The target is a VRR-NUC domain-containing protein: MVGPQMRGCDMTRRETYIEAKVCHYAHNKGWRQRKMQFIGRRGCPDRWFMRANGELIIIEFKDPNGKLSPHQRREVNWLKDHGFNAHVVDSIEQGRAIFDEWDAEPEE

The starting antibody Fv, numbered sequentially along each chain: VH: QVQLVQSGAEVKKPGASVKVSCKASGYTFLNSRINWVRQAPGQGLEWMGEITIETGGAYYDEKFQGRVTMTRDTSISTAYMELSRLRSDDTAVYYCARVNQFRIKVIDYWGQGTTVTVSS VL: DIQMTQSPSFLSASVGDRVTITCRASQSIFNMLAWYQQKPEKAPKRLIYKASNLASGVPSRFSGSGSGTEFTLTISSLQPEDFATYYCQQYNNLPRTFGQGTKLEIK

Computed backbone of the complex, before any changes:
Amino acid sequence: MVGPQMRGCDMTRRETYIEAKVCHYAHNKGWRQRKMQFIGRRGCPDRWFMRANGELIIIEFKDPNGKLSPHQRREVNWLKDHGFNAHVVDSIEQGRAIFDEWDAEPEE
Amino acid sequence: QVQLVQSGAEVKKPGASVKVSCKASGYTFLNSRINWVRQAPGQGLEWMGEITIETGGAYYDEKFQGRVTMTRDTSISTAYMELSRLRSDDTAVYYCARVNQFRIKVIDYWGQGTTVTVSS
Amino acid sequence: DIQMTQSPSFLSASVGDRVTITCRASQSIFNMLAWYQQKPEKAPKRLIYKASNLASGVPSRFSGSGSGTEFTLTISSLQPEDFATYYCQQYNNLPRTFGQGTKLEIK
Repeated sequence: MVGPQMRGCDMTRRETYIEAKVCHYAHNKGWRQRKMQFIGRRGCPDRWFMRANGELIIIEFKDPNGKLSPHQRREVNWLKDHGFNAHVVDSIEQGRAIFDEWDAEPEE
Repeated sequence: QVQLVQSGAEVKKPGASVKVSCKASGYTFLNSRINWVRQAPGQGLEWMGEITIETGGAYYDEKFQGRVTMTRDTSISTAYMELSRLRSDDTAVYYCARVNQFRIKVIDYWGQGTTVTVSS
Repeated sequence: DIQMTQSPSFLSASVGDRVTITCRASQSIFNMLAWYQQKPEKAPKRLIYKASNLASGVPSRFSGSGSGTEFTLTISSLQPEDFATYYCQQYNNLPRTFGQGTKLEIK
């Protein structure tokens, strides 16, 4: 059985757990998600969230102590600079906020 | 409250450059994009480009590619647009406008505009 | 580039009239369409985003509809302060593009 003690384990396990929780949250808000594998290209953010009307959110999940590789940084920045909704997420709260803010009214 | 305050009016000769500033307040500047939009007298709105404040990367409309440079200084929450090799048809009001980078990229706030007059 | 075409370019109407302005995109922009109102010598003001969402503080007589390539802005009962120029803008793709504008004048 794994509960609170799980956070003392492998940091890769925390990344997987964060990703699973955020994917579940997004699914409950109507998003289809897919884990993408990009042949011949390194550093591409690999979790896509898709919804009606061509809506797309792209997320690279990291545990809290993880760093983006140089390839990942270049790819995420290129996506952001070209109008894509690309994010690096290292917590469940951060991940949920992206989906909560998607449908929120723009800040006044 | 969100505010975008632009630099004052400019009068320039053909061939010169102009740099317009846009100081942001009332929100987290890093969490935004700034669009630049111009409007010639009696004409419609013309989108020029967008800077992503977090990265400093910019995307320009092809019409302005090679003449426009968009930059920012995050330490003073200020964005800049520089247009070079000015011609008389660059006479316009130049607006900066905020777009929230975490959501669908709609403009929600506009600066007051900066009149740039290019005359011989 | 996505071309945005507004119609009509000019519209003359009386206070109390129902007014409809249309905007067509050269390809699908889904619901990523905004409407702006601009009065003389003022910056534009956002009225509608996501095709049909009313911005905060905008009177309920304004409404938007449409998706894909065809969109409308409707003013249900025109008021004196509504005489202005109206622009649609797509924000689905870069470059972002505006319609050419619709000037609404008092009859």

All structures and binding outcomes here come from computed predictions of the interface, not from measurements.

## Design 1: heavy-chain Y59H

Heavy-chain Y59, in CDR-H2, rested against target H82. With histidine in its place, predicted binding was weaker, and the starting design remained the parent. The variant could not be placed reliably on the target, so its contacts are unknown. The smaller, more polar ring may have covered H82 less well.

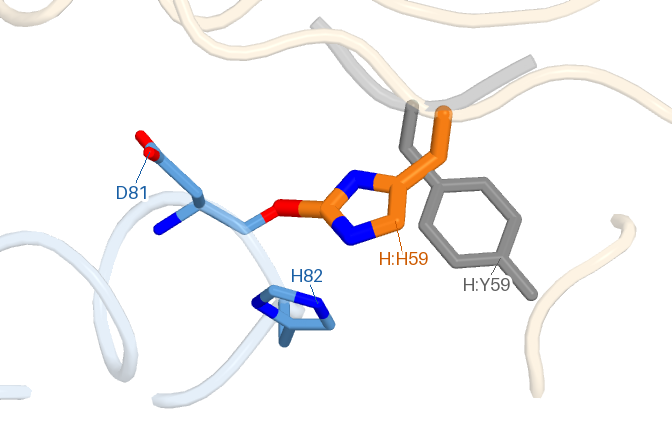
Heavy-chain Y59H near target D81 and H82, with the old side chain in gray, the new one in orange and target residues in blue. In every panel, a dashed line is a polar contact in that particular model; the text goes by what most predictions agree on, which may be fewer bonds.

## Design 2: heavy-chain F102N

In CDR-H3, heavy-chain F102 lay against target H87. Changing it to asparagine left predicted binding about the same, and the parent was kept. N102 still met H87, suggesting that this contact did not require an aromatic ring. Elsewhere, light-chain R46 and S56 lost their contacts with target E108, and light-chain K50 came near the like-charged target R51.

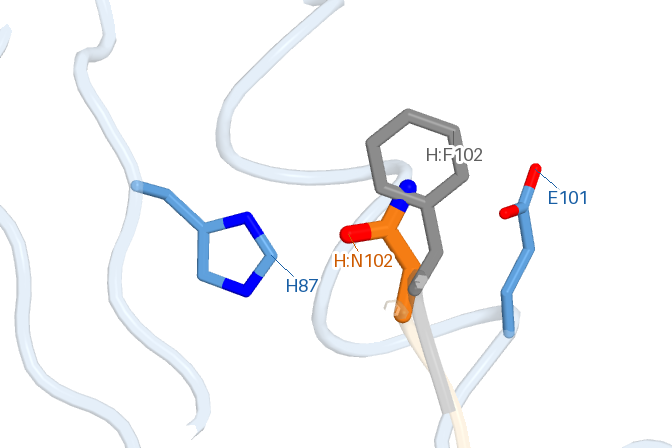
Heavy-chain F102N with target H87 and E101.

## Design 3: light-chain A55N

Light-chain A55, in CDR-L2, had no consistent contact with the target. The asparagine variant outperformed the parent in silico and took its place. N55 made no steady contact in this model either, and the salt bridge from light-chain framework residue R46 to target E108 disappeared. These contacts do not explain the gain.

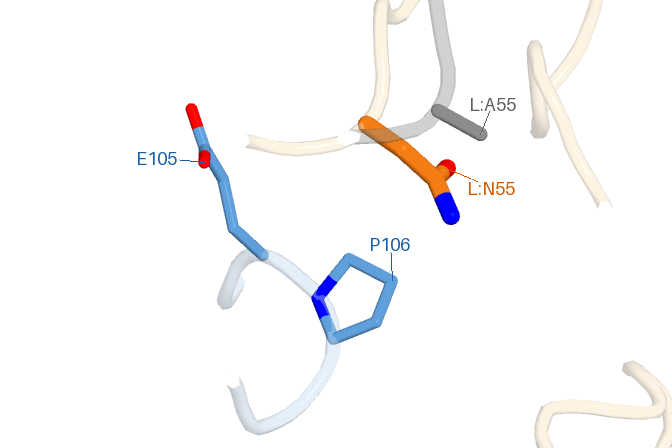
Light-chain A55N beside target E105 and P106.

## Design 4: heavy-chain Y109R

In the parent, heavy-chain Y109 of CDR-H3 only grazed target E107 and E108. With arginine there, the design was predicted to bind more tightly, and Y109R was carried forward alongside light-chain A55N.

R109 itself merely brushed E108. However, heavy-chain R103 gained packing and a salt bridge with target E101, and heavy-chain D108 settled against target E107. The benefit may have been indirect, through a shift in the loop or added positive charge near an acidic stretch.

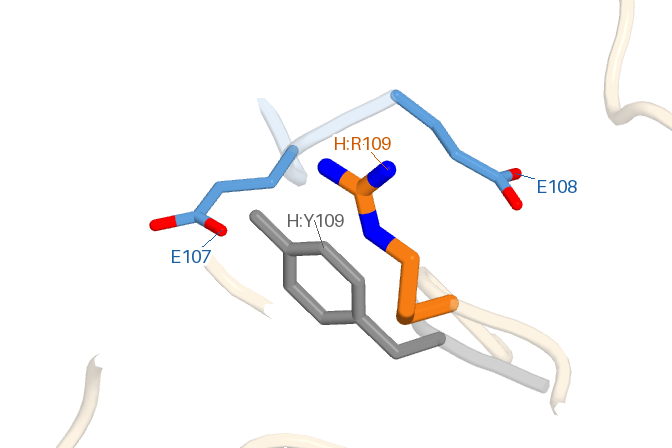
Heavy-chain Y109R with target E107 and E108.

## Design 5: heavy-chain T55I

Heavy-chain T55, in CDR-H2, touched N77 and hydrogen-bonded to D81 on a target helix. Isoleucine made the design a far poorer predicted binder and was not kept. No dependable pose emerged. Isoleucine is branched like threonine but has no hydroxyl, so it probably cost the hydrogen bond while putting a nonpolar group beside a carboxylate.

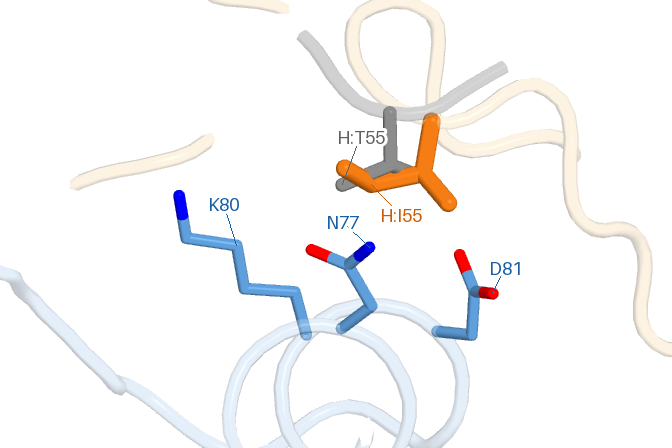
Heavy-chain T55I near target N77, K80 and D81.

## Design 6: light-chain S56D

Light-chain S56, in CDR-L2, hydrogen-bonded to target E105 through both its backbone and its side chain. The aspartate variant underperformed the parent in silico and was set aside. Only the backbone bond survived, and heavy-chain D108 lost its contact with target E107. Replacing a hydrogen-bond donor with a negative charge next to E105 likely turned attraction into repulsion.

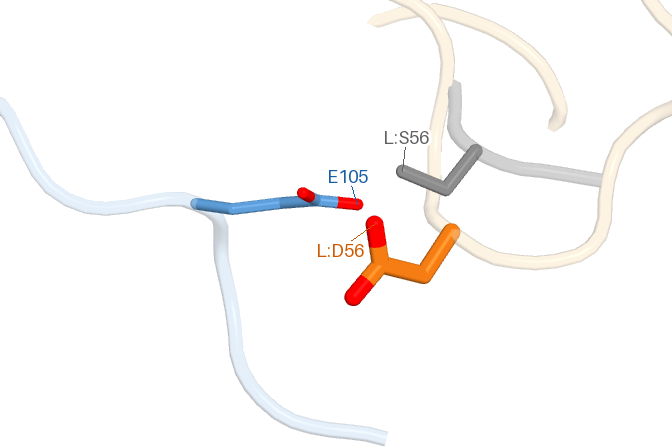
Light-chain S56D beside target E105.

## Design 7: heavy-chain G57E

Heavy-chain G57, in CDR-H2, made only glancing contact with target D81. Predicted binding was much weaker with glutamate, so the parent stayed. The modelled complex was too uncertain to show contacts. Repulsion from D81 is one possible cause, but glycine also fits tight spaces and backbone shapes that other residues cannot.

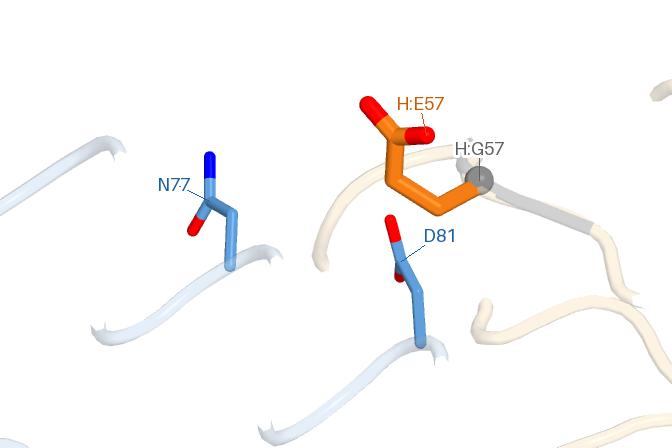
Heavy-chain G57E laid onto the parent's pose, with target N77 and D81.

## Design 8: light-chain L94Y

In CDR-L3, light-chain L94 nestled against target H82 and G83. The tyrosine variant was predicted to bind far more weakly and was dropped. Its position on the target was unresolved. A long, rigid aromatic side chain may not have fitted the space that leucine filled at the end of the target helix.

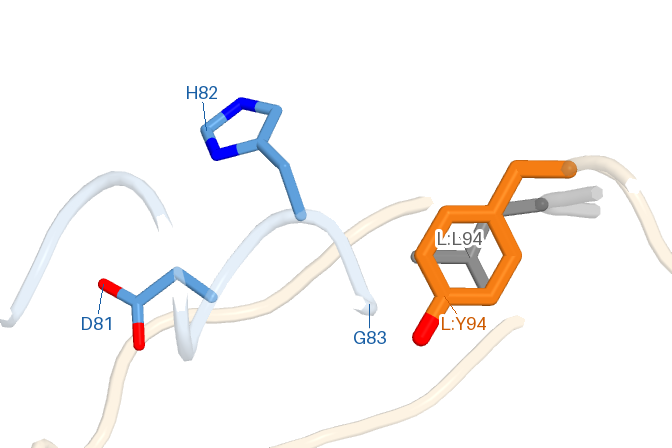
Light-chain L94Y near target D81, H82 and G83.

## Design 9: heavy-chain G57S

This mutation put serine at heavy-chain G57, the glycine at the fringe of target D81. The design underperformed the parent by a wide margin in silico, and glycine was retained. Again there was no trustworthy pose. Since small, neutral serine was also costly, crowding or backbone geometry is a likelier explanation for both G57 variants than charge alone.

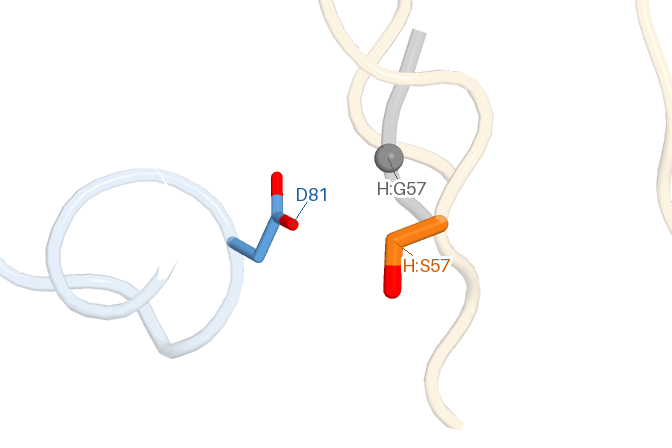
Heavy-chain G57S beside target D81.

## Design 10: heavy-chain R103P

Heavy-chain R103, in CDR-H3, lay along target E101, formed a salt bridge with it and hydrogen-bonded to the backbone of target E105. Proline gave a poorer predicted binder and was not adopted. P103 touched target E101 and W102 but made neither polar interaction, and light-chain S56 lost a hydrogen bond to E105. Nonpolar packing apparently could not replace arginine's charge and reach.

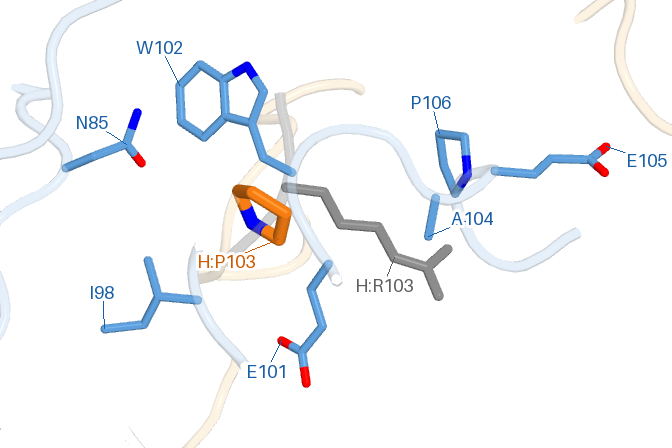
Heavy-chain R103P among target residues including E101, W102 and E105.

## Design 11: heavy-chain I107Y

Heavy-chain I107, in CDR-H3, made no lasting contact with the target. With tyrosine, predicted binding was far weaker, and the parent was unchanged. The variant had no reliable placement, so contacts offer no explanation. Isoleucine may support the loop from within the antibody, in a space unsuited to a larger ring.

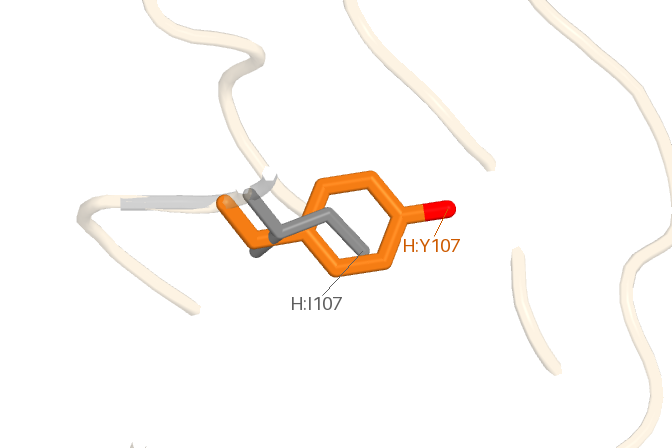
Heavy-chain I107Y laid onto the parent's pose, with no target residue close enough to draw.

## Design 12: heavy-chain Q101K

Heavy-chain Q101, also in CDR-H3, skimmed target K80, N85 and H87. The lysine variant was a much poorer predicted binder and was discarded. K101 still grazed N85 and H87, but heavy-chain K105 lost its hydrogen bond to N85, and heavy-chain D108 came away from target E107. A new positive charge near target K80 and heavy-chain K105 may have unsettled the loop.

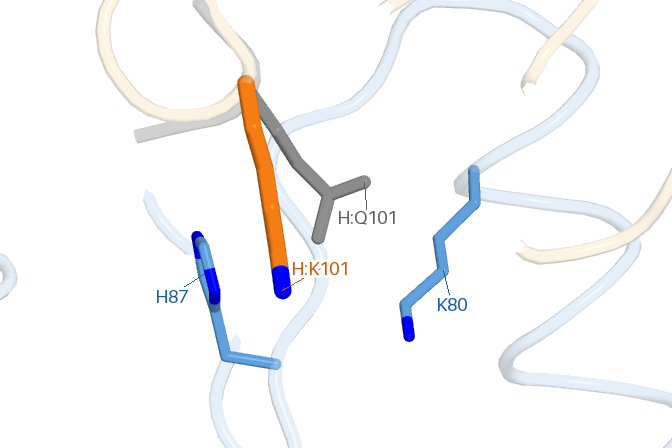
Heavy-chain Q101K with target K80 and H87.

## Design 13: heavy-chain I104P

Heavy-chain I104 of CDR-H3 leaned on target W102. The proline variant roughly matched the parent in silico and did not replace it. P104 kept the W102 contact, while heavy-chain R103 gained packing with target P106 and heavy-chain K105 lost its bond to target N85. Proline's nonpolar ring seemed an adequate substitute, and the other changes may have offset each other.

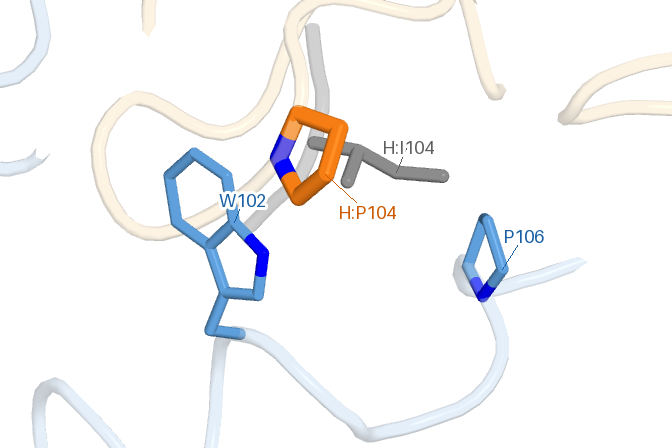
Heavy-chain I104P near target W102 and P106.

## Design 14: heavy-chain R109K

Heavy-chain R109 had only a marginal contact with target E108. Exchanging it for lysine left predicted binding essentially unchanged, so arginine stayed. K109 had no steady partner on the target. This fits the idea that positive charge mattered more here than any particular bond made by arginine.

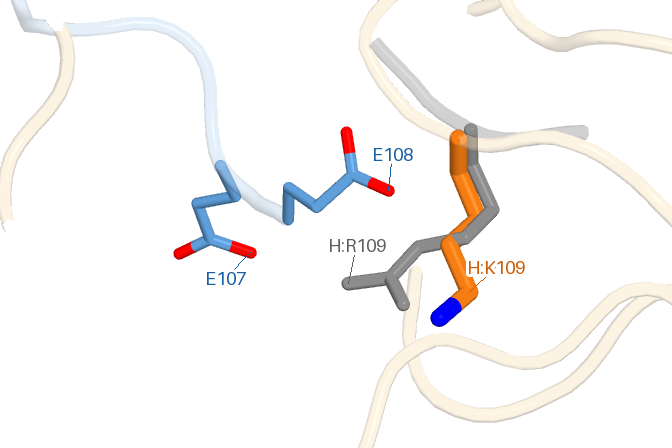
Heavy-chain R109K with target E107 and E108.

## Design 15: heavy-chain R33Y

Heavy-chain R33, in CDR-H1, hydrogen-bonded to the backbone of target K80 and F84. With tyrosine, the design was predicted to bind far more tightly and became the parent. Y33 kept only the bond to K80, but heavy-chain F102 gained a backbone-to-backbone hydrogen bond with target W102. A neutral donor may suit the surroundings of the positive K80 better, and may have let CDR-H3 sit closer to the target.

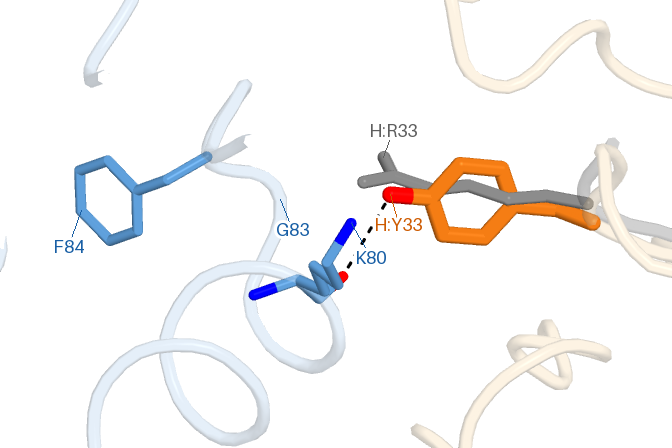
Heavy-chain R33Y near target K80, G83 and F84.

## Design 16: heavy-chain T52Y

Heavy-chain T52, in CDR-H2, hydrogen-bonded to target D81. Tyrosine made predicted binding much weaker and was not carried forward. Y52 instead bonded to and lay against target K80, which heavy-chain Y33 now also pressed against, while heavy-chain F102 lost its backbone bond to target W102. The bulky ring probably shifted the interface, trading useful bonds for less valuable contacts.

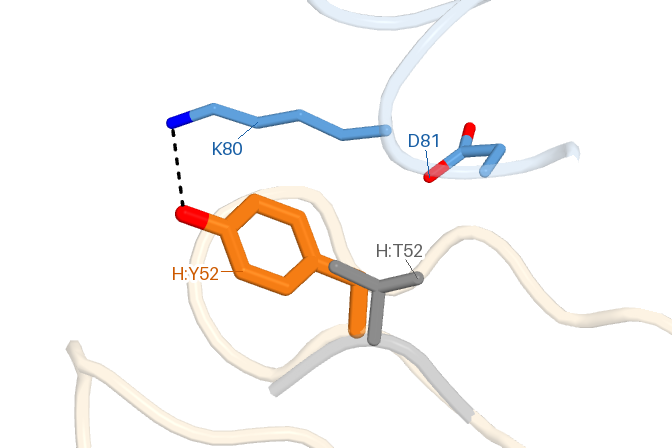
Heavy-chain T52Y with target K80 and D81.

## The final design and the target's preferences

Design 15 was the best overall and a far better predicted binder than the start. It combined light-chain A55N with heavy-chain R33Y/Y109R, and its interface was modelled with confidence.

Its sequence: VH: QVQLVQSGAEVKKPGASVKVSCKASGYTFLNSYINWVRQAPGQGLEWMGEITIETGGAYYDEKFQGRVTMTRDTSISTAYMELSRLRSDDTAVYYCARVNQFRIKVIDRWGQGTTVTVSS VL: DIQMTQSPSFLSASVGDRVTITCRASQSIFNMLAWYQQKPEKAPKRLIYKASNLNSGVPSRFSGSGSGTEFTLTISSLQPEDFATYYCQQYNNLPRTFGQGTKLEIK

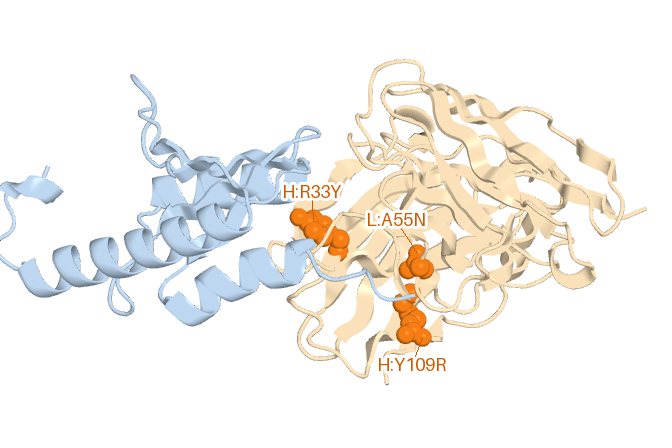
The whole final complex, with the target in pale blue, the binder in pale orange and side chains that differ from the start as orange spheres.

Around the target helix bearing N77, K80, D81 and H82, the predictions favor a close fit with little added bulk. That means small hydroxyl side chains at heavy-chain T52 and T55 to bond with D81, and glycine at heavy-chain position 57. Target K80 is served by heavy-chain Y33 at its backbone and by a salt bridge from heavy-chain E54, which was not varied. Heavy-chain Y59 and light-chain L94 cover H82 with an aromatic ring and an aliphatic side chain.

Along the target's acidic stretch from E101 to E108, the predictions favor positive charges and hydrogen-bond donors. Heavy-chain R103 pairs with E101 and heavy-chain R98 with E107, while either arginine or lysine suits heavy-chain position 109. Light-chain S56 bonds to target E105, and in the final model light-chain N55 reaches the backbone of target P106. Heavy-chain F102 and I104 add packing, although they tolerated asparagine and proline, respectively.

The predictions disfavor an acid facing target E105, the loss of the threonines at target D81 or the arginine at target E101, and lysine at heavy-chain position 101. They also argue against tyrosine at light-chain position 94 or heavy-chain position 107. Even residues that hardly meet this target can strongly affect predicted binding.